The target is an adhesin from Pasteurellaceae.

Target sequence: MNNGPSITKSGGINANNTTIKNVAPGVKSTDAVNVSQLRQVQGNINRADKHLRAGIAGANAAAGLPQAYLPGKSMVAVSAGTYRGEGAVALGMSRISDNGKVVVKITGNSDTRGNLGASLGAGYQW

Starting minibinder: SPELIFAALLFMYRNVKPENKPAFLSIFKSMYSGAMSFKRADGDDDDDGDDEEDEREFERLYQRAIELAEEDDDDNEEEMEELMRRMFDLLIRA

In silico complex, binder last:
């Protein structure tokens, strides 16, 4: 004689470690959710994770860009980056002032997920 | 080499999501505009009609490239590559 699911006034619903089948997708905030809704959330998390990894690969690519190092010269550069199975390419443009003290840099990157990043920097050296 | 850098530029453009292609082109234009602004600020008095003509040409190429990117039509890939090549050549001259 097994104890099946129960519904009591004081104890509510006890599924007694059995599955609850035929649950419609929840809509209102007090509705139960079903496994299909949870799988949809899992899929959204997985997609977001891959886009975030690709963005990090883009940041790695931008960090690897060389920059101009001679006074009065400009440099256009390219680099690649990777992070946890994702990849990206970056392009940068930089220039050092004629007196050698000021450097400016503009960068852009694109990753394997199609995301785009950019940066702008300036430095002073003595 | 300049050819490698252009290949990377074209690769980046082709891999960007269609909705982000205008933003990519805008970043590329910012590189050109920054180079020209820096050139003038350094006090290089070689500023003549050639620089102004180059800037107008870059702007024309940029506007056409934006139009093609917003169309997002596979048939215009050859025209886009040519536009980007010409803009890249202007950037290298700056």
């Amino acid at each position: 004689m097994n104890n099946g699911p129960s519904i009591t006034k004081s104890g509510g619903i006890n599924a007694n470690n059995t599955t609850i089948k035929n649950v419609a997708p929840g809509v209102k905030s007090t509705d139960a959710v079903n496994v299909s809704q949870l799988r949809q959330v899992q899929g959204n998390i997985n997609r977001a994770d891959k886009h975030l990894r690709a963005g990090i690969a883009g940041a790695n690519a931008a960090a690897g860009l060389p920059q101009a190092y001679l006074p009065g010269k400009s440099m256009v550069a390219v680099s690649a980056g990777t992070y946890r199975g994702e990849g990206a390419v970056a392009l940068g443009m930089s220039r050092i002032s004629d007196n050698g003290k000021v450097v400016v840099k503009i960068t852009g990157n694109s990753d394997t997920r199609g995301n785009l990043g950019a940066s702008l920097g300036a430095g002073y050296q003595w | 080499s300049p050819e490698l850098i252009f290949a990377a530029l074209l690769f980046m453009y082709r891999n960007v999501k269609p909705e982000n292609k205008p933003a990519f082109l805008s970043i590329f234009k910012s590189m050109y505009s920054g180079a020209m602004s820096f050139k003038r600020a350094d006090g290089d008095d070689d500023d003549d009609g050639d620089d102004e003509e180059d800037e107008r040409e870059f702007e024309r190429l940029y506007q056409r490239a934006i139009e093609l990117a917003e169309e997002d039509d596979d048939d215009n890939e050859e025209e886009m590559e040519e536009l980007m090549r010409r803009m890249f050549d202007l950037l290298i001259r700056a």

Every structure and outcome here is a computer model's prediction, and none has been measured.

## Mutant 1: positions 35, 38 and 50

Problem: In the binder's second helix, Ala35 grazes target Met93, while Phe38 rests on target Arg95, Ser97 and Val104. Asp50, in the third helix, has no steady target partner. What do Ala35Pro, Phe38Met and Asp50Glu do?

Solution: Predicted affinity holds about level, so the starting design remains the incumbent, the best so far and the basis for the next mutant. Pro35 meets target Met93 and Arg95, Met38 loses target Ser97, and Glu50 stays unengaged. Binder Asp42 trades its salt bridge with target Arg95 for a hydrogen bond to the backbone of target Asp98. These changes may cancel out.

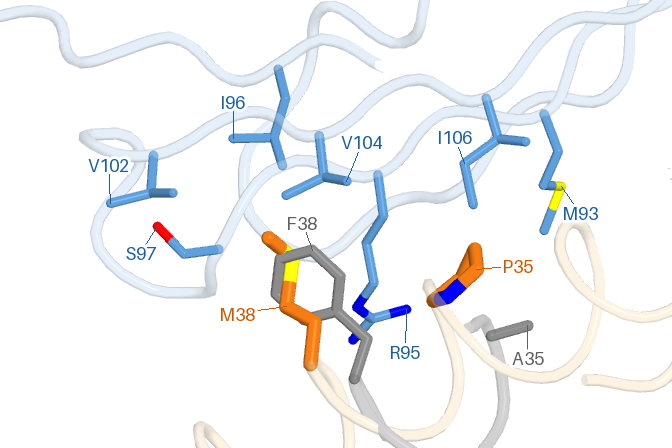
Phe38Met and Ala35Pro near target Met93, Arg95 and Val104, with old side chains gray, new ones orange and target residues blue. Only one of the repeated predictions is pictured each time, with dashes for its possible hydrogen bonds; the description keeps to bonds found in a majority of the models.

## Mutant 2: positions 24 and 91

Problem: Binder Phe24, in the second helix, lies against target Leu116, and binder Leu91, in the fourth, against target Val76. How do Phe24His and Leu91Phe fare?

Solution: The pair brings a predicted loss. The model cannot place this binder reliably, leaving no contacts to inspect. Histidine may be too polar for its leucine partner, or phenylalanine too bulky at 91.

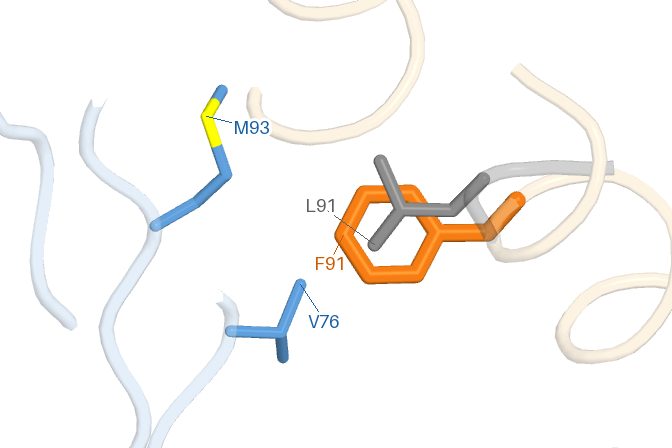
Leu91Phe beside target Val76 and Met93.

## Mutant 3: position 5

Problem: Ile5, early in the binder's first helix, touches target Val76. What happens with Ile5Pro?

Solution: The predicted effect is about neutral, and the incumbent stays. Pro5 keeps the contact, and binder Leu4 now meets target Val78. Proline often breaks helices, but is probably tolerated here because a helix's first turn does not need the backbone hydrogen bond donor that proline lacks.

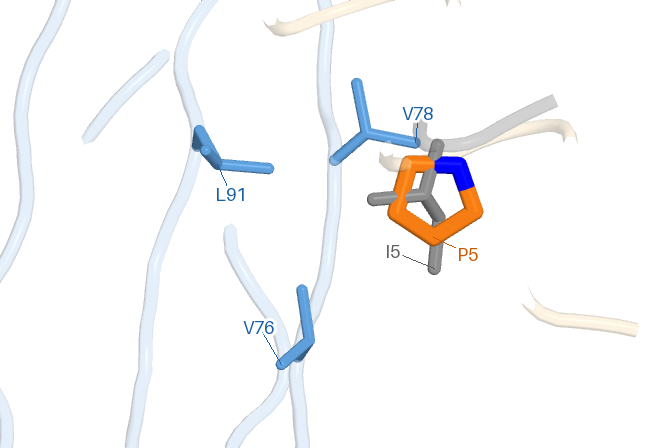
Ile5Pro with target Val76, Val78 and Leu91.

## Mutant 4: positions 8, 24 and 91

Problem: Binder Ala8, Phe24 and Leu91 contact target Val78, Leu116 and Val76, respectively. What follows from Ala8Leu, Phe24Glu and Leu91Thr?

Solution: Predicted affinity falls sharply, and no dependable bound arrangement emerges. Placing charged glutamate against a hydrophobic leucine is a plausible cause, although the other two substitutions could contribute.

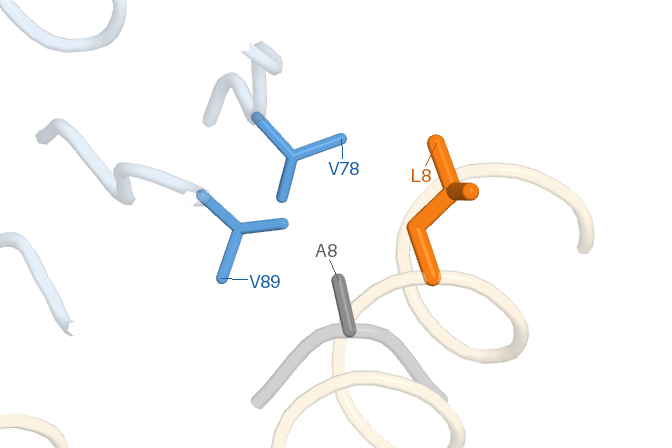
Ala8Leu next to target Val78 and Val89.

## Mutant 5: positions 9 and 24

Problem: Binder Leu9 sits on target Leu91, and binder Phe24 on target Leu116. What is the effect of Leu9Ile with Phe24Ile?

Solution: This mutant is less likely to bind, by the model, and its placement is uncertain. Both positions stay hydrophobic, so shape may matter: isoleucine branches close to the backbone, suits helices less well than leucine and lacks phenylalanine's reach.

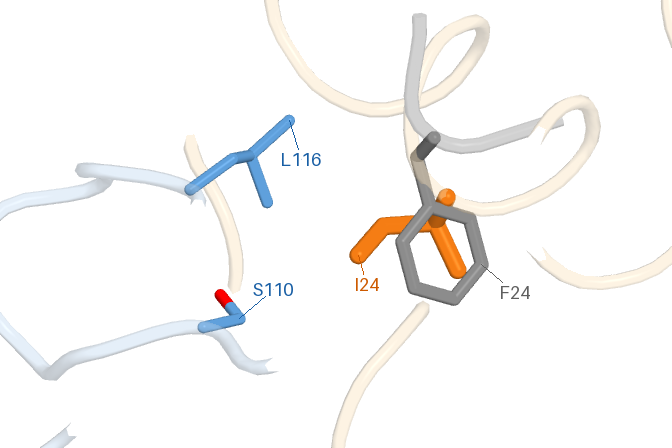
Phe24Ile near target Ser110 and Leu116.

## Mutant 6: position 12

Problem: Met12, in the binder's first helix, spans target Val89, Ala90, Leu91, Asn109 and Ser110. How does Met12Asn compare?

Solution: The predicted effect is negative. No convincing complex forms in the model. Short, polar asparagine probably cannot cover the patch that flexible methionine fills across two target strands.

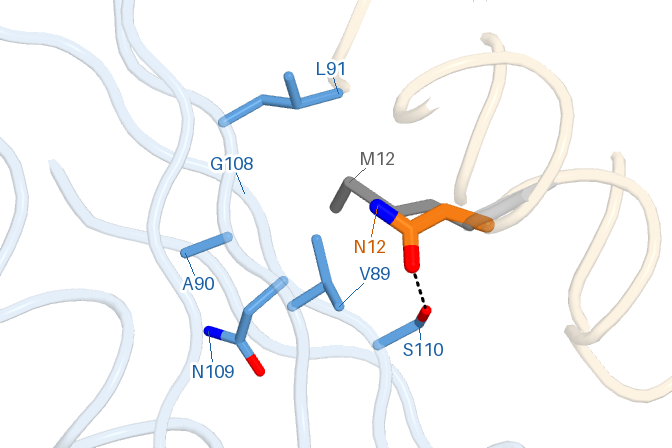
Met12Asn among target Val89, Ala90, Leu91, Asn109 and Ser110.

## Mutant 7: positions 11, 17 and 38

Problem: Binder Phe11 touches target Val89, the binder's loop residue Lys17 shares a backbone hydrogen bond with target Gly114, and binder Phe38 covers target Arg95, Ser97 and Val104. What do Phe11Tyr, Lys17Arg and Phe38Met bring?

Solution: A predicted gain makes this the new incumbent. Tyr11 keeps its partner. Arg17 retains the backbone bond and adds hydrogen bonds to target His51 and the backbone of target Arg113. Met38 extends its coverage to target Ile96 and Val102, perhaps because a flexible chain follows the surface better than a ring. No single substitution can claim the credit.

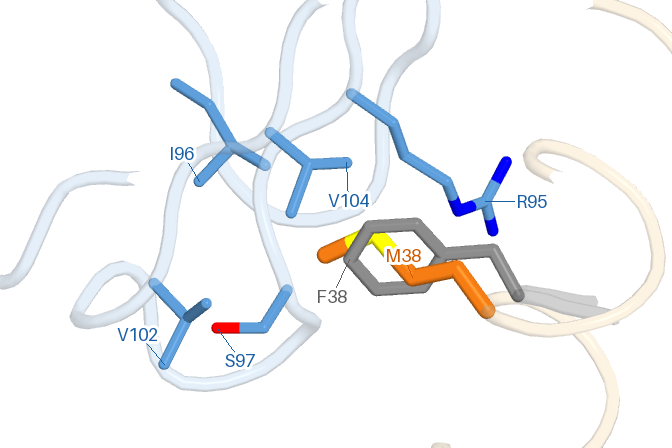
Phe38Met against target Arg95, Ile96, Ser97, Val102 and Val104.

## Mutant 8: positions 39 and 42

Problem: Late in the binder's second helix, Lys39 brushes target Arg95 and Asp42 lies against target Asp98, each near a charge like its own. What comes of Lys39Ile and Asp42Asn?

Solution: Predicted affinity falls, and the binder's position becomes unclear. Removing like charges might be expected to ease repulsion, so the contacts do not explain this result.

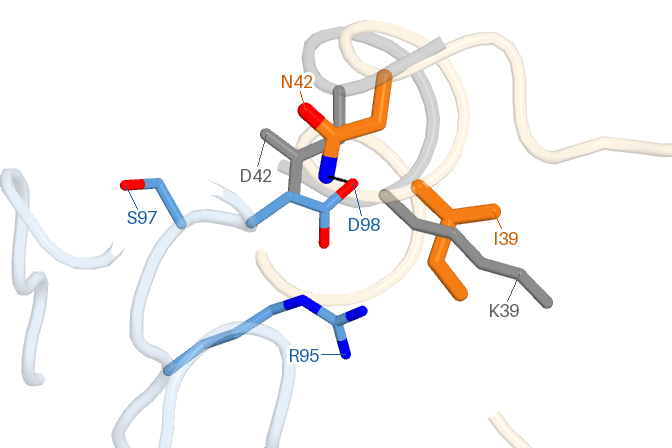
Asp42Asn and Lys39Ile near target Arg95, Ser97 and Asp98.

## Mutant 9: positions 17 and 94

Problem: Binder Arg17 hydrogen bonds to target His51, Arg113 and Gly114, while the binder's last residue, Ala94, only skims target Arg95. How does the reversal Arg17Lys fare with Ala94Ile?

Solution: Predicted affinity rises, and both substitutions carry forward. Lys17 still touches target Gly114 but loses the hydrogen bonds. The backbone of Ile94 bonds to target Arg95, and binder Ala35 and Lys39 settle against target Met93 and Arg95, respectively. Closer packing there may outweigh what the loop gives up.

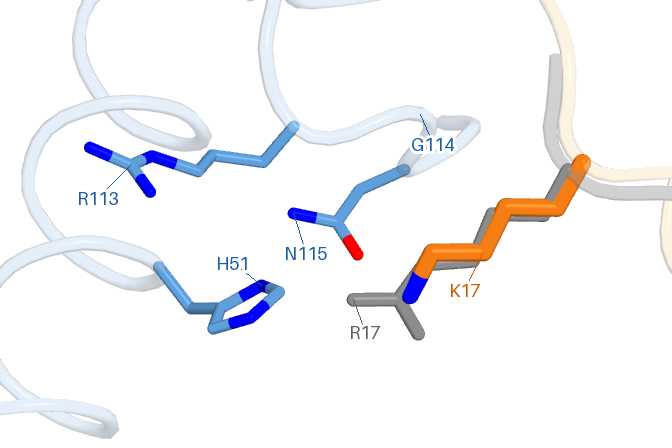
Arg17Lys beside target His51, Arg113, Gly114 and Asn115.

## Mutant 10: position 42

Problem: Binder Asp42 now contacts target Ser97 and Asp98, hydrogen bonding to the latter's backbone despite their shared negative charge. What does Asp42Arg do?

Solution: The result is a large predicted loss, with no trustworthy placement. Opposite charges look attractive on paper, but aspartate's short reach and ability to accept a hydrogen bond may matter more. Nearby target Arg95 could also repel arginine.

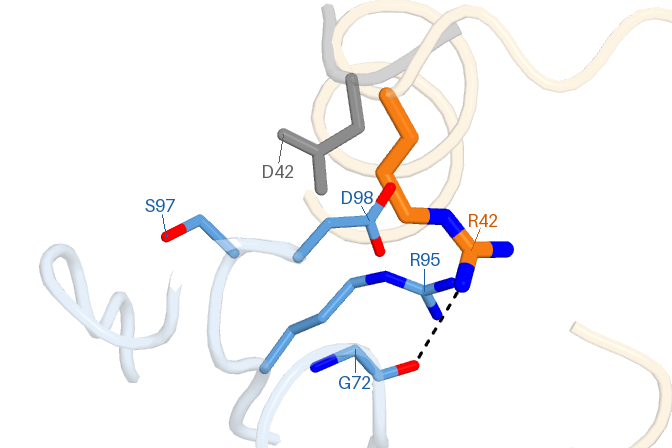
Asp42Arg with target Arg95, Ser97 and Asp98.

## Mutant 11: positions 24, 31 and 39

Problem: Along the binder's second helix, Phe24 meets target Leu116, Met31 nestles among target Leu91, Met93, Ile106 and Thr107, and Lys39 touches target Arg95. What about Phe24His, Met31Glu and Lys39Glu?

Solution: By the model, this mutant is far less likely to bind, and its contacts cannot be resolved. Burying a charge in Met31's largely hydrophobic site is a likely cost, though Phe24His also appears in an earlier predicted loss.

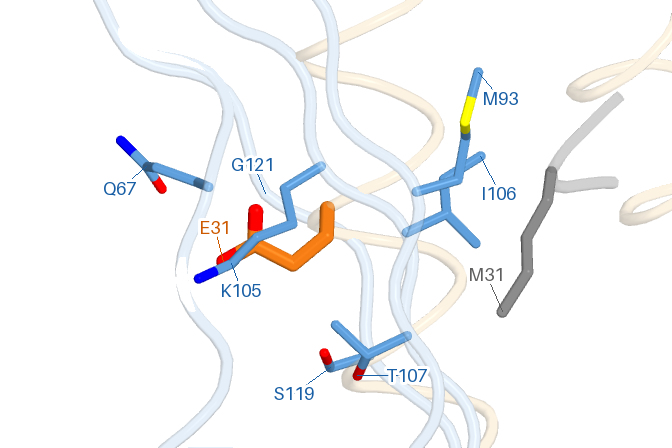
Met31Glu, overlaid on the incumbent's pose, near target Met93, Ile106 and Thr107.

## Mutant 12: positions 8 and 23

Problem: Binder Ala8 fits against target Val78, and binder Ala23 just reaches target Leu116. How do Ala8Leu and Ala23Arg change things?

Solution: They give a predicted loss. Yet Leu8 adds target Val89, and Arg23 leans on target Leu116, so the contacts offer no clear explanation. Crowding at 8 or a charge beside the leucine may be responsible.

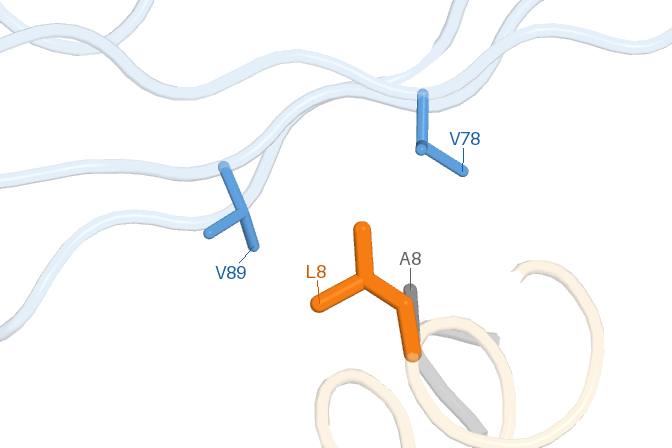
Ala8Leu facing target Val78 and Val89.

## Mutant 13: positions 11, 15 and 30

Problem: Binder Tyr11 rests on target Val89, while binder Asn15 and Ser30 lightly touch target Gly114 and Ile106, respectively. What results from Tyr11Phe, Asn15Arg and Ser30Ile?

Solution: The predicted effect is strongly negative, and the model finds no reliable fit. Since earlier incumbents accommodate Phe11, suspicion falls more on the larger side chains at 15 and 30, though neither is tested alone.

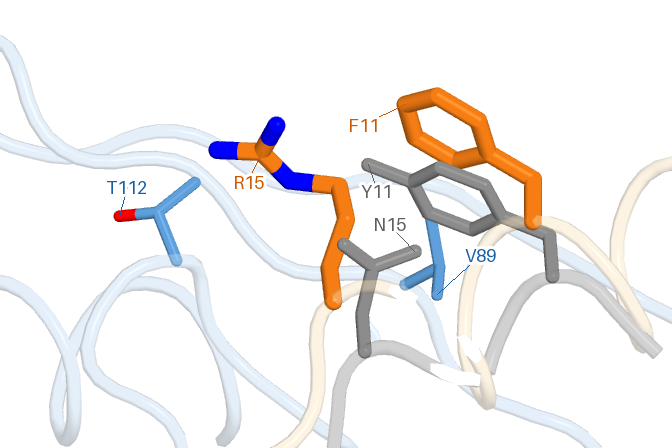
Asn15Arg and Tyr11Phe near target Val89 and Thr112.

## Mutant 14: tyrosine at 91

Problem: Binder Leu91 now bridges target Val76 and Met93. What does Leu91Tyr do?

Solution: Predicted affinity falls steeply. Tyr91 keeps target Met93 but loses Val76, while binder Ile5 picks up target Ala77 and Val78. The rigid ring may fit poorly and shift the packing nearby.

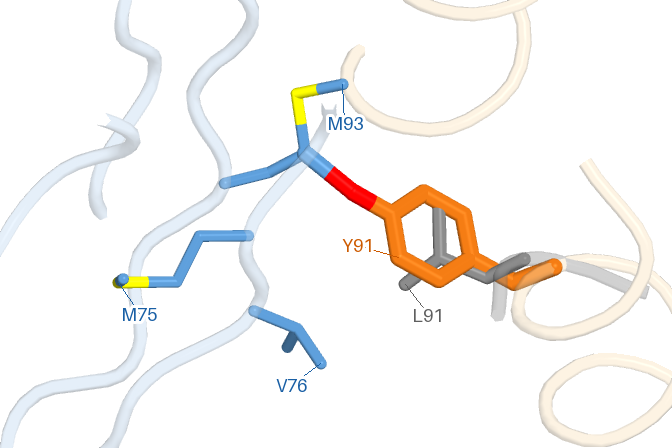
Leu91Tyr beside target Met75, Val76 and Met93.

## Mutant 15: glutamine at 91

Problem: With binder Leu91 still on target Val76 and Met93, how does Leu91Gln fare?

Solution: Predicted affinity is essentially unchanged, and the incumbent keeps leucine. Gln91 also retains only target Met93, so losing target Val76 cannot by itself explain the tyrosine result. This position seems to tolerate polarity better than aromatic bulk.

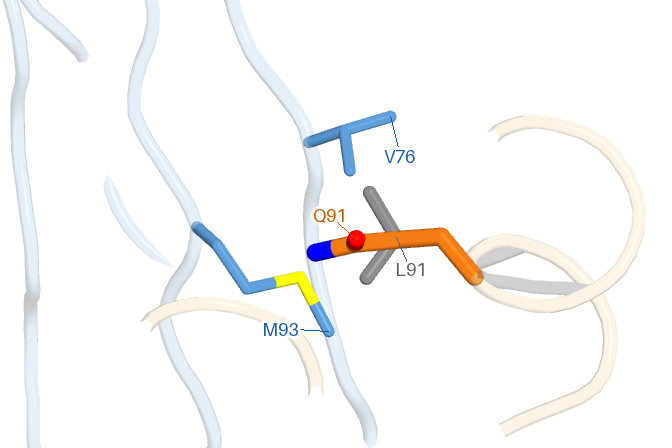
Leu91Gln with target Val76 and Met93.

## Mutant 16: position 27

Problem: Ile27, in the binder's second helix, covers target Leu116 and Ala118. What happens with Ile27Asn?

Solution: A large predicted loss follows. Asn27 hardly reaches either residue, and binder Met31 and Lys39 let go of target Met93 and Arg95, although binder Asp42 regains its salt bridge. Isoleucine's hydrophobic contact probably helps seat the whole helix.

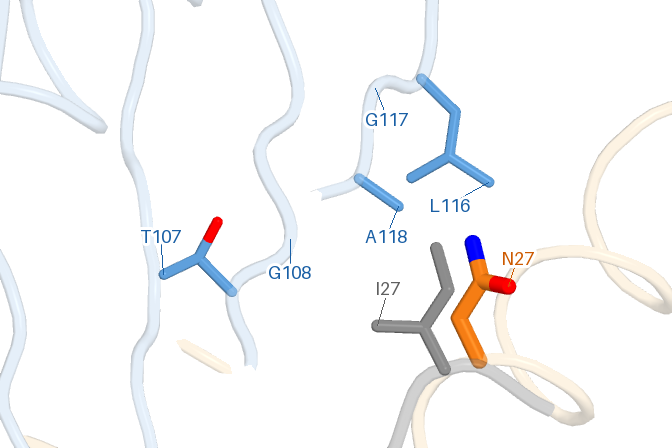
Ile27Asn near target Leu116, Gly117 and Ala118.

## Mutant 17: positions 35 and 91

Problem: Binder Ala35 and Leu91 both touch target Met93, and the leucine also meets target Val76. What do Ala35Pro and Leu91Met do together?

Solution: The predicted effect is positive, and both join the incumbent. Pro35 adds target Arg95, Met91 keeps both partners, and binder Ile94 gains target Met93. A snugger cluster around that methionine may offset proline's usual cost within a helix, but the two contributions cannot be separated.

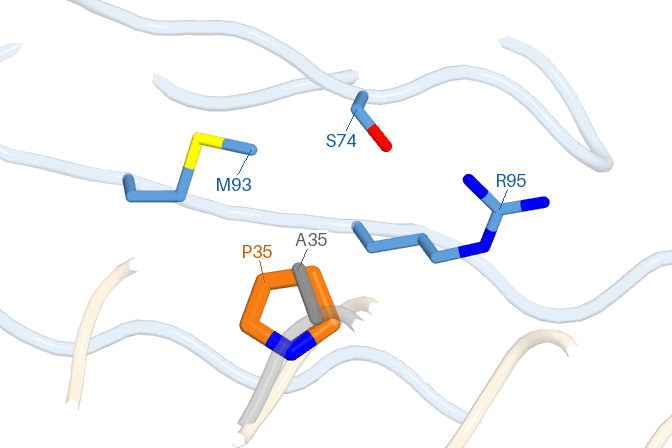
Ala35Pro beside target Ser74, Met93 and Arg95.

## Mutant 18: position 5

Problem: Binder Ile5 still lies on target Val76. What does Ile5Pro do in the present incumbent?

Solution: This time predicted affinity rises, and the substitution is kept. Pro5 touches both target Val76 and Val78, and binder Phe88 comes onto target Val76. Since the same substitution is about neutral in the starting design, its benefit seems to depend on those adopted since.

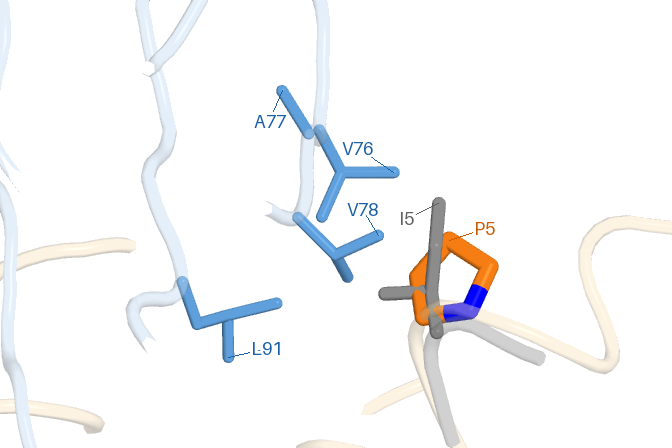
Ile5Pro against target Val76, Ala77, Val78 and Leu91.

## What this target wants

Mutant 18 is the best design overall, with a confidently modelled interface and a large predicted gain over the start. It carries Ile5Pro, Phe11Tyr, Ala35Pro, Phe38Met, Leu91Met and Ala94Ile.

Final sequence: SPELPFAALLYMYRNVKPENKPAFLSIFKSMYSGPMSMKRADGDDDDDGDDEEDEREFERLYQRAIELAEEDDDDNEEEMEELMRRMFDLMIRI

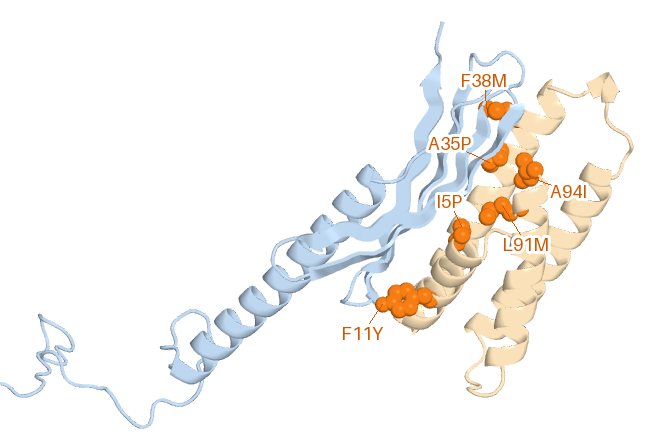
The final complex, with the target pale blue, the binder pale orange and side chains that differ from the start as orange spheres.

The predictions favor hydrophobic side chains laid across the target's strands. The clearest cases are binder Met12, over target Val89 to Leu91, and binder Ile27, on target Leu116 and Ala118: asparagine at either lowers predicted affinity. Binder Leu9, Phe24, Met31 and a small Ala8 also seem worth keeping, though that evidence comes from combined substitutions.

Around this core, the model favors compact Pro5 on target Val76 and Val78, given the other substitutions, along with combinations that put binder Pro35, Met38 and Ile94 around target Arg95. Binder position 91 accepts leucine, methionine or glutamine. At the edges, the favored design keeps the backbone of binder Lys17 bonded to target Gly114, and binder Asp42 bonded to the backbone of target Asp98.

The predictions argue against polar or charged residues in the hydrophobic core, aromatic rings at binder position 91, and arginine in place of Asp42, however inviting the target's neighboring negative charge looks.